Interviewer: The target is a winged helix DNA-binding domain-containing protein from Actinomycetota.

Its sequence is: MTTEPTGSSTGDAAEHHPRHTLDEVIHSPVRLSVVAALSGVEKADFKTLRDTIELSDPTLSKQLTVLEAAGYVEISKERSGRRARTWVRLTGAGRAALGAHLDALRAIADLRLPPTSPPGA

The starting nanobody is: QVQLVESGGGLVQAGGSLRLSCAASGSDIDGGVMGWYRQAPGKQRELVAAIDSDGITDYADSVKGRFTISRGNAKNTVYLQMNSLSVEDTAVYYCAATAGLITDLEGGPESYHYWGQGTQVTVSS

Predicted structure:
């Protein structure tokens, strides 16, 4: 019945498949785990976050730097004398980006192939 | 990748001075702790001095008043000014750095994630 292939428009418009709304910063097993863990609390100290998601110090530090550069986490230091503690919190932008990313993943998972058309029907 | 490169070691007479430099490449250490460790033959590696990103310093008791750690104008560069050197200061001196968000000065050498190759300091009497 279809007489011509329906091509998508060329241009800068977003494509239709939900994979195109995935957030490449969050679409990492480690960064997704970090952002998800932070979404359940007001803030977390570095050691608690590290131990919860089972990372090394260099790995977590590197991943948080990427998330901070994207504006998704806020990192602060709490100094008491000569001791310092690093705190991490999810920003409003990070919380919104996580939600949108999870929605895109859900949409990808829910997408179904169309049924096969019967011959000559 | 992080690379730490020490320079400034050498032979000096007791009572003399040396200045060690360490330049670090890579962004994985931005905002962390940098420091100097030393190891004499047959001894364990020991802290000499450390400095955090806010400029707070820590020194081994044996070097207080004689050695000064400082950060350079260049990013991730530290210096160790060593004055009033004695034969007990003879050692290989290593530059070390933590990962960037690790800010504690109080850790032992296992808290430092990156190490230079070392530079020899020899003090003759």
């Amino acid at each position: 019945m279809t007489t011509e292939p329906t091509g998508s428009s060329t241009g800068d418009a977003a494509e239709h498949h939900p994979r195109h709304t995935l957030d490449e910063v969050i679409h990492s097993p480690v960064r997704l785990s970090v952002v998800a863990a932070l979404s359940g609390v007001e803030k977390a100290d570095f050691k608690t976050l590290r131990d919860t998601i089972e990372l090394s110090d260099p790995t977590l530090s590197k991943q948080l730097t990427v998330l901070e550069a994207a504006g998704y986490v806020e990192i602060s230091k709490e100094r008491s004398g000569r001791r310092a503690r690093t705190w991490v919190r999810l920003t409003g932008a990070g919380r919104a980006a996580l939600g949108a990313h999870l929605d895109a993943l859900r949409a990808i998972a829910d997408l179904r192939l169309p049924p096969t058309s019967p011959p000559g029907a | 990748q992080v690379q730490l490169v020490e320079s400034g070691g050498g032979l000096v007479q007791a009572g003399g001075s040396l200045r060690l430099s360490c330049a670090a490449s890579g962004s994985d250490i931005d905002g962390g702790v940098m420091g100097w460790y030393r190891q004499a033959p047959g001894k364990q590696r020991e802290l000499v001095a450390a400095i955090d990103s806010d400029g707070i310093t820590d020194y081994a008791d044996s070097v207080k008043g004689r050695f000064t750690i400082s950060r350079g104008n260049a990013k991730n560069t530290v210096y160790l000014q060593m004055n009033s050197l004695s034969v007990e200061d003879t050692a290989v001196y290593y530059c070390a750095a933590t990962a960037g968000l690790i800010t504690d000065l109080e850790g032992g050498p296992e808290s430092y994630h990156y190490w230079g190759q070392g530079t020899q300091v020899t003090v003759s009497s």

Designer: All structures and outcomes here are computed, not measured.

Interviewer: Do the binder mutations D to E at position 52 and I to L at position 56 weaken binding?

Designer: Yes, predicted binding weakens, so the starting design remains our reference. In CDR2, D52 forms a salt bridge with target R79, and I56 rests against that arginine. The variant cannot be placed reliably, leaving the cause unclear.

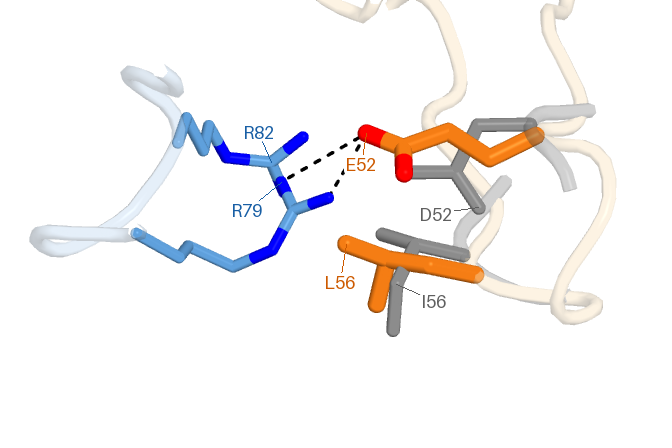
D to E at position 52 and I to L at position 56 near target R79 and R82, with old side chains gray, new ones orange and target residues blue. Dashes in these pictures mark polar contacts in a single prediction; a bond that most other predictions lack is treated as absent in the text.

Interviewer: Is binding lost with G to E at position 107?

Designer: No, a gain is predicted, and this becomes the reference. The CDR3 glycine has no stable contact, whereas glutamate pairs with target K47, which probably explains the gain. Binder D104 and E106 also meet target R83, though binder H113 loses its hydrogen bond to target D57.

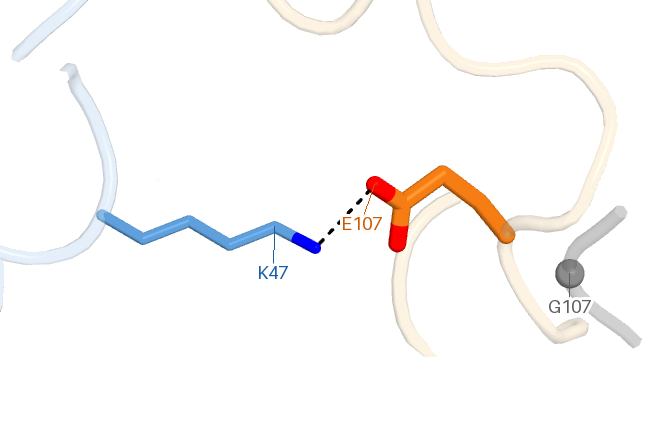
G to E at position 107, with target K47.

Interviewer: Does H to N at position 113 weaken or strengthen the association?

Designer: It weakens it in the model. This CDR3 histidine lies against target D57 and P58. The smaller asparagine keeps only P58, suggesting that the ring's reach matters.

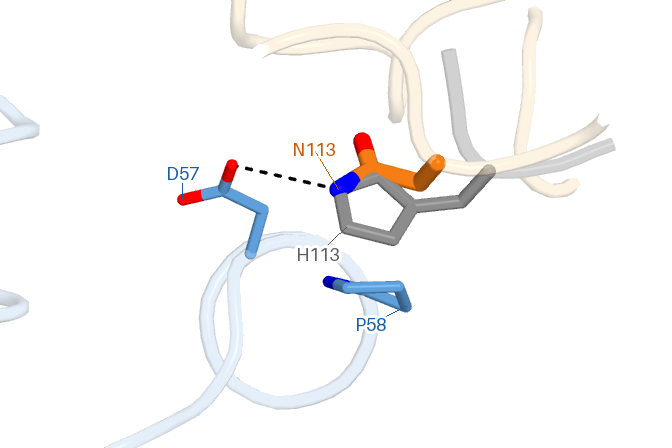
H to N at position 113, with target D57 and P58.

Interviewer: Do S to Y at position 53 and D to W at position 58 weaken binding?

Designer: Yes, they are predicted to. Tyrosine meets target K77 more fully than serine, but tryptophan gives up the salt bridge to target R82, and binder D54 loses one to K77. New bonds elsewhere apparently cannot compensate.

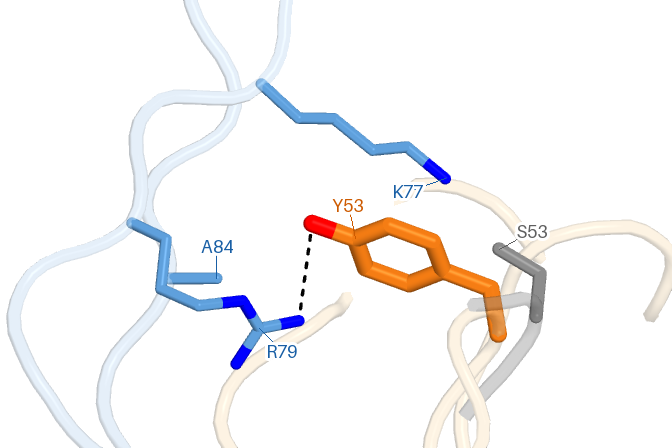
S to Y at position 53, with target K77, R79 and A84.

Interviewer: Is binding lost with L to Y at position 101?

Designer: No, predicted binding is about the same, and the reference keeps leucine. Both side chains sit against target F46, S61, L64 and I75. Tyrosine adds hydrogen bonds to target T65 and E68 but loses a backbone bond to S61, perhaps an even trade.

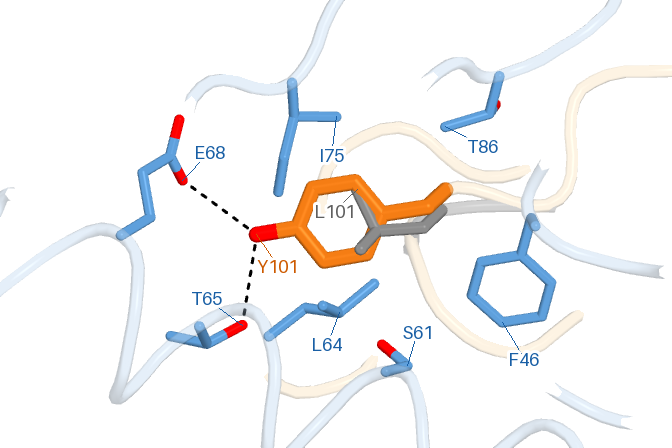
L to Y at position 101, with target F46, S61, L64, T65, E68 and I75.

Interviewer: Does L to Y at position 105 weaken or strengthen the association?

Designer: It weakens the modelled association. Leucine lies against target R82, their backbones hydrogen-bonded. Tyrosine holds no lasting contact, and binder E107's bridge to target K47 disappears, suggesting that the ring shifts CDR3.

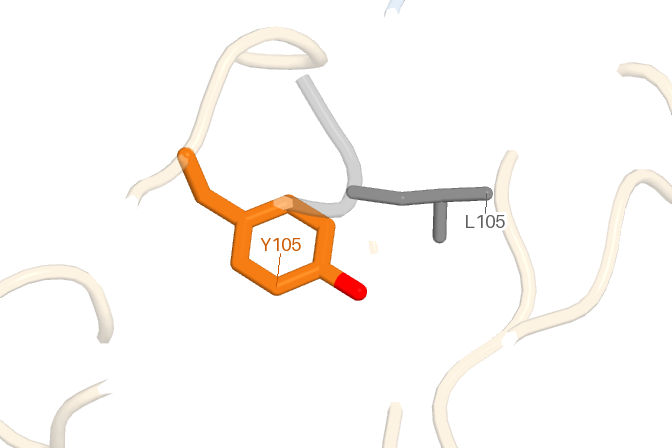
L to Y at position 105, with the old binder overlaid on the new pose.

Interviewer: Do D to Y at position 52 and E to Q at position 107 weaken binding?

Designer: Yes, the predicted loss is large. They remove charges that pair with target K77 and R79, and with K47, respectively. That may be the cause, but no dependable structure emerges.

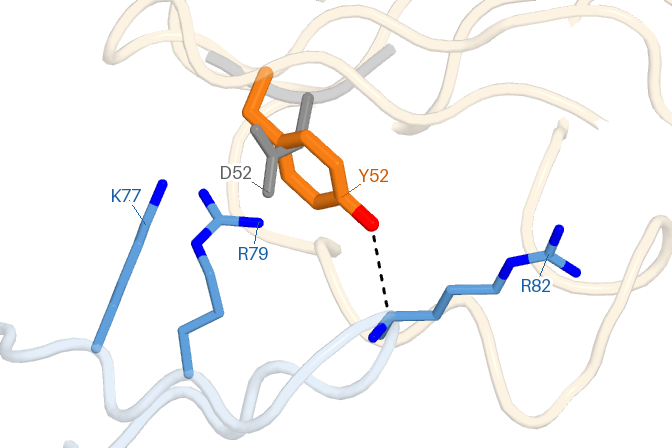
D to Y at position 52, with target K77, R79 and R82.

Interviewer: Is binding lost with T to D at position 103 and Y to F at position 114?

Designer: No, computed binding improves, and both enter the reference. Aspartate keeps threonine's contact with target K77 and adds salt bridges to K77 and R79. Phenylalanine meets target P58 as tyrosine does. The bridges may help, but this round cannot separate the mutations.

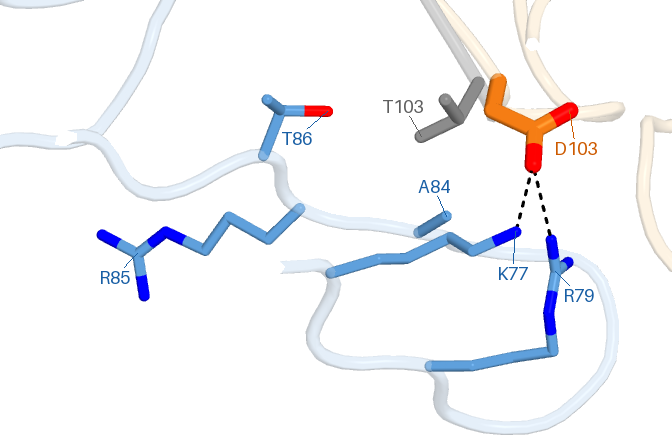
T to D at position 103, with target K77 and R79.

Interviewer: Do D to L at position 104 and H to Y at position 113 weaken or strengthen the association?

Designer: They weaken it sharply in the prediction. Position 104 trades target R83 for R85, and position 113 trades target D57 for S56. Binder L105 also loses its backbone bond to target R82, so CDR3 may sit less well.

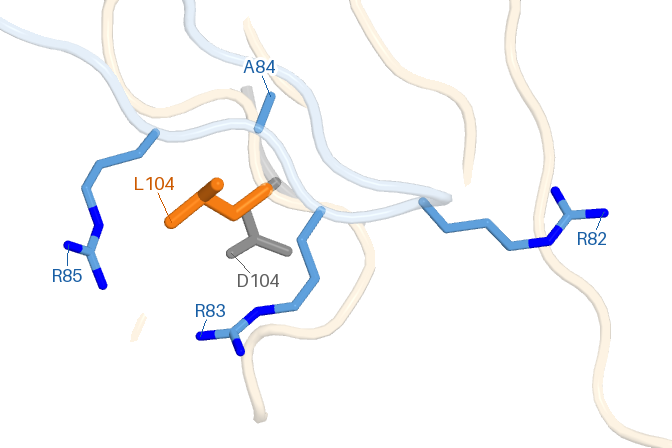
D to L at position 104, with target R82 through R85.

Interviewer: Do H to K at position 113 and F to L at position 114 weaken binding?

Designer: Yes, expected binding falls steeply. Lysine retains histidine's contacts with target D57 and P58, but leucine loses P58. Aromatic rings stack well on proline, which may be what is missing.

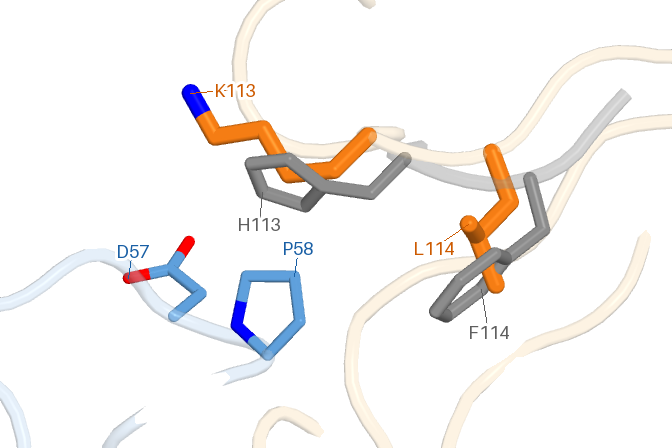
H to K at position 113 and F to L at position 114, with target D57 and P58.

Interviewer: Is binding lost with L to T at position 101 and I to K at position 102?

Designer: Yes, predicted binding declines greatly. Threonine loses leucine's hydrophobic contacts with target F46 and L64. Lysine, like isoleucine, touches F46, and it gains a salt bridge to target D57, but approaches positively charged target R50. Lost packing and repulsion could both contribute.

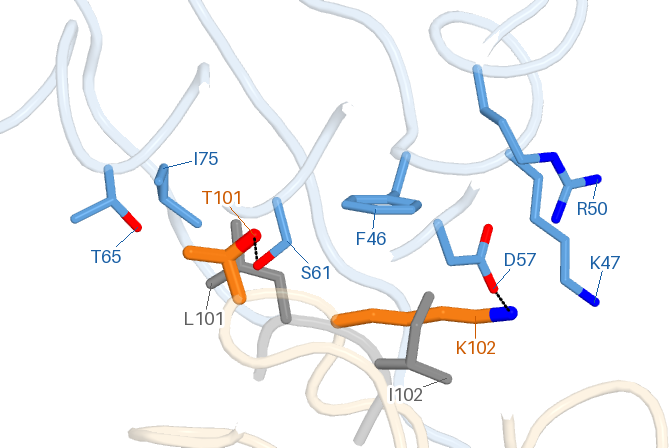
L to T at position 101 and I to K at position 102, with target F46, R50 and D57.

Interviewer: Do D to Y at position 104 and F to Y at position 114 weaken or strengthen the association?

Designer: They weaken it greatly in the model. Position 104 loses target A84, and position 114 only grazes target P58. Binder D103's bridge to target R79 also breaks, and binder E106's moves from target R82 to R83, suggesting a wider disturbance.

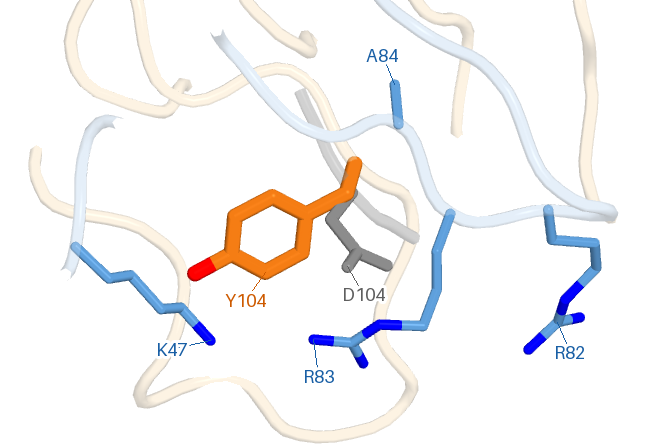
D to Y at position 104, with target R82, R83 and A84.

Interviewer: Do D to E at position 52 and H to V at position 113 weaken binding?

Designer: Yes, that is the prediction. Glutamate bridges to target K77 as well as R79, but binder D54 and D103 lose their R79 bridges, so the longer acid may disrupt its neighbors. Valine, like asparagine earlier, loses target D57.

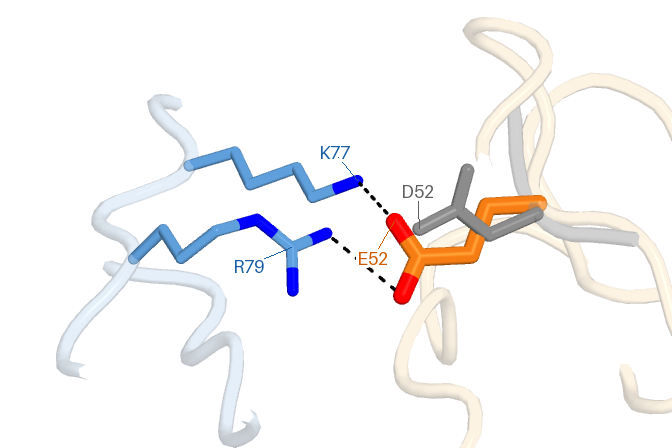
D to E at position 52, with target K77 and R79.

Interviewer: Is binding lost with D to E at position 103 and L to Y at position 105?

Designer: Yes, computed binding drops sharply. In the reference, these positions engage target K77, R79 and R82, but the variant has no trustworthy placement. This tyrosine already hurts alone, so glutamate's share is unknown.

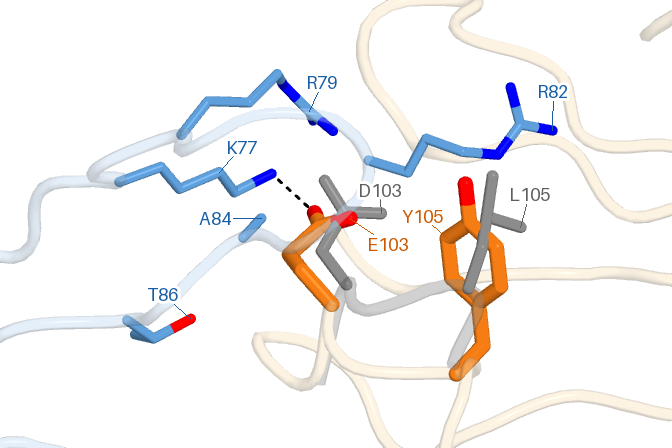
D to E at position 103 and L to Y at position 105, with target K77, R79 and R82.

Interviewer: Do D to I at position 103 and E to T at position 106 weaken or strengthen the association?

Designer: They strengthen the predicted association, and both join the reference. Salt bridges from these positions to target K77, R79 and R82 disappear. Isoleucine instead fits against target K77 and A84, threonine stays against R82, and binder L101 gains packing with target T86. A closer fit may outweigh the lost charges.

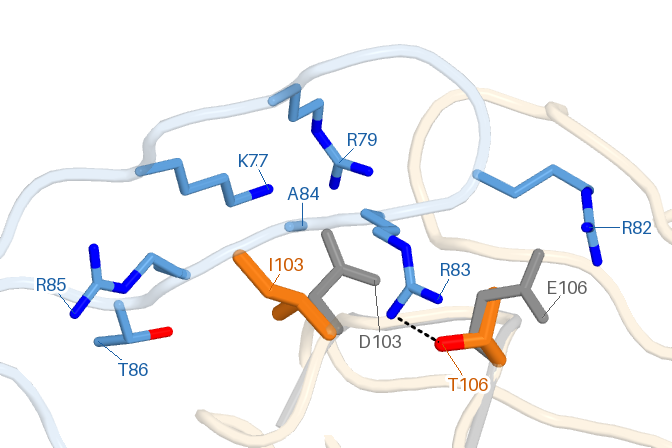
D to I at position 103 and E to T at position 106, with target K77, R82 and A84.

Interviewer: Do I to Q at position 56 and D to V at position 104 weaken binding?

Designer: Yes, severely in the model. Isoleucine only brushes target G81, while aspartate contacts target R83 and hydrogen-bonds to target A84's backbone. Valine's side chain cannot make that bond, but without a reliable pose this explanation is tentative.

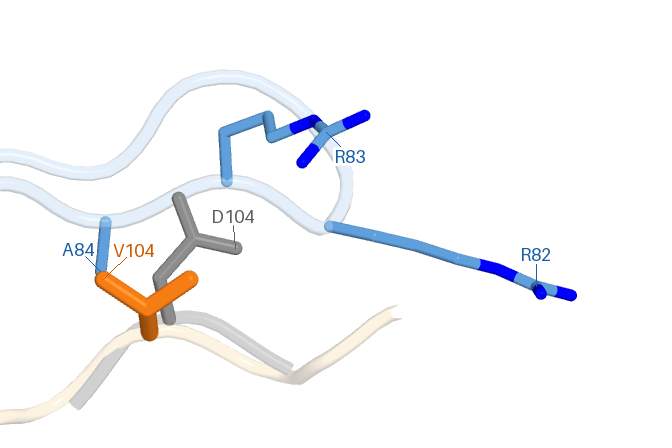
D to V at position 104, with target R82, R83 and A84.

Interviewer: Is binding lost with S to A at position 53 and I to F at position 103?

Designer: Yes, predicted binding declines. Alanine loses serine's faint contact with target R79. Phenylalanine keeps target K77 but exchanges A84 for T86, possibly displacing binder L101, which loses its T86 packing.

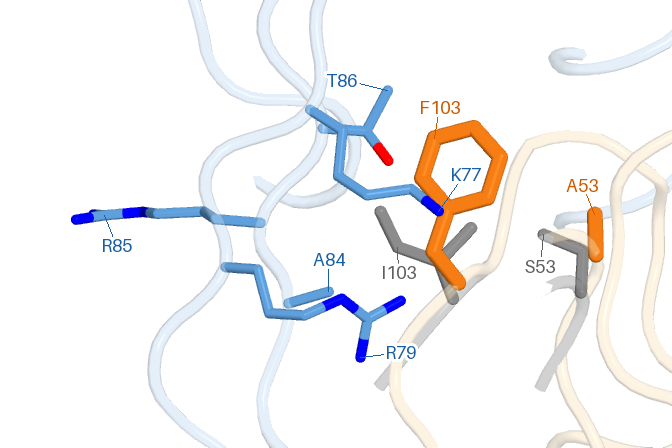
S to A at position 53 and I to F at position 103, with target K77, R79, A84 and T86.

Interviewer: Do I to P at position 102 and D to Y at position 104 weaken or strengthen the association?

Designer: They are predicted to weaken it greatly. The original residues contact target F46, D57, R83 and A84, while the variant's placement is uncertain. Proline may distort CDR3, and tyrosine may forfeit the A84 hydrogen bond.

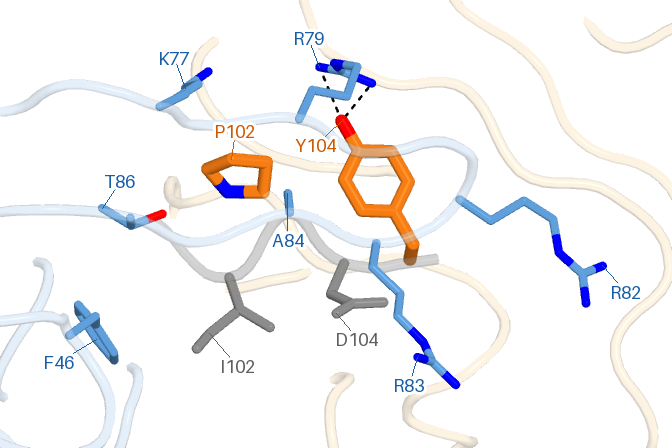
I to P at position 102 and D to Y at position 104, with target F46, R83 and A84.

Interviewer: Which design is best overall?

Designer: The last reference, predicted to bind far better than the start. It carries T to I at position 103, E to T at position 106, G to E at position 107 and Y to F at position 114.

Its sequence is: QVQLVESGGGLVQAGGSLRLSCAASGSDIDGGVMGWYRQAPGKQRELVAAIDSDGITDYADSVKGRFTISRGNAKNTVYLQMNSLSVEDTAVYYCAATAGLIIDLTEGPESYHFWGQGTQVTVSS

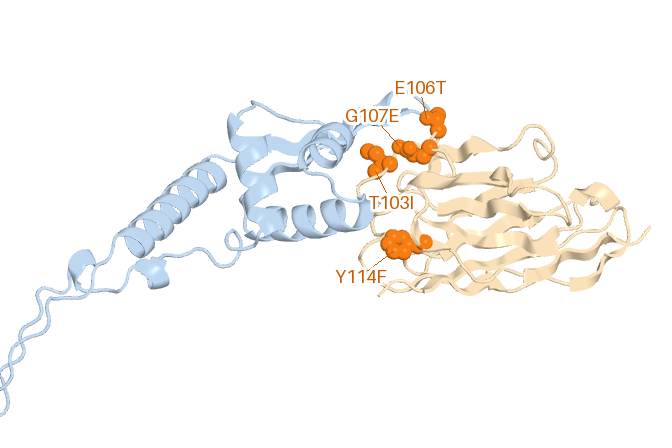
The final complex, with the target pale blue, the binder pale orange and changed side chains as orange spheres.

Interviewer: What does this target want from a binder?

Designer: The predictions favor a hydrophobic CDR3 core: binder L101, or tyrosine there, against target F46, L64 and I75, binder I102 against F46, and binder I103 against target K77 and A84. Around it they favor acids, with binder D52 and D54 facing target R79, D58 facing R82, D104 beside R83 and A84, and E107 facing K47. Binder L105 and T106 suit target R82, while rings at binder positions 113 and 114 cover target D57 and P58.

They disfavor tyrosine at position 105 and asparagine at 113. On evidence from paired mutations only, they also discourage replacing binder D52, I102 or D104, or shrinking L101. Although this surface is basic, more salt bridges do not always mean stronger predicted binding.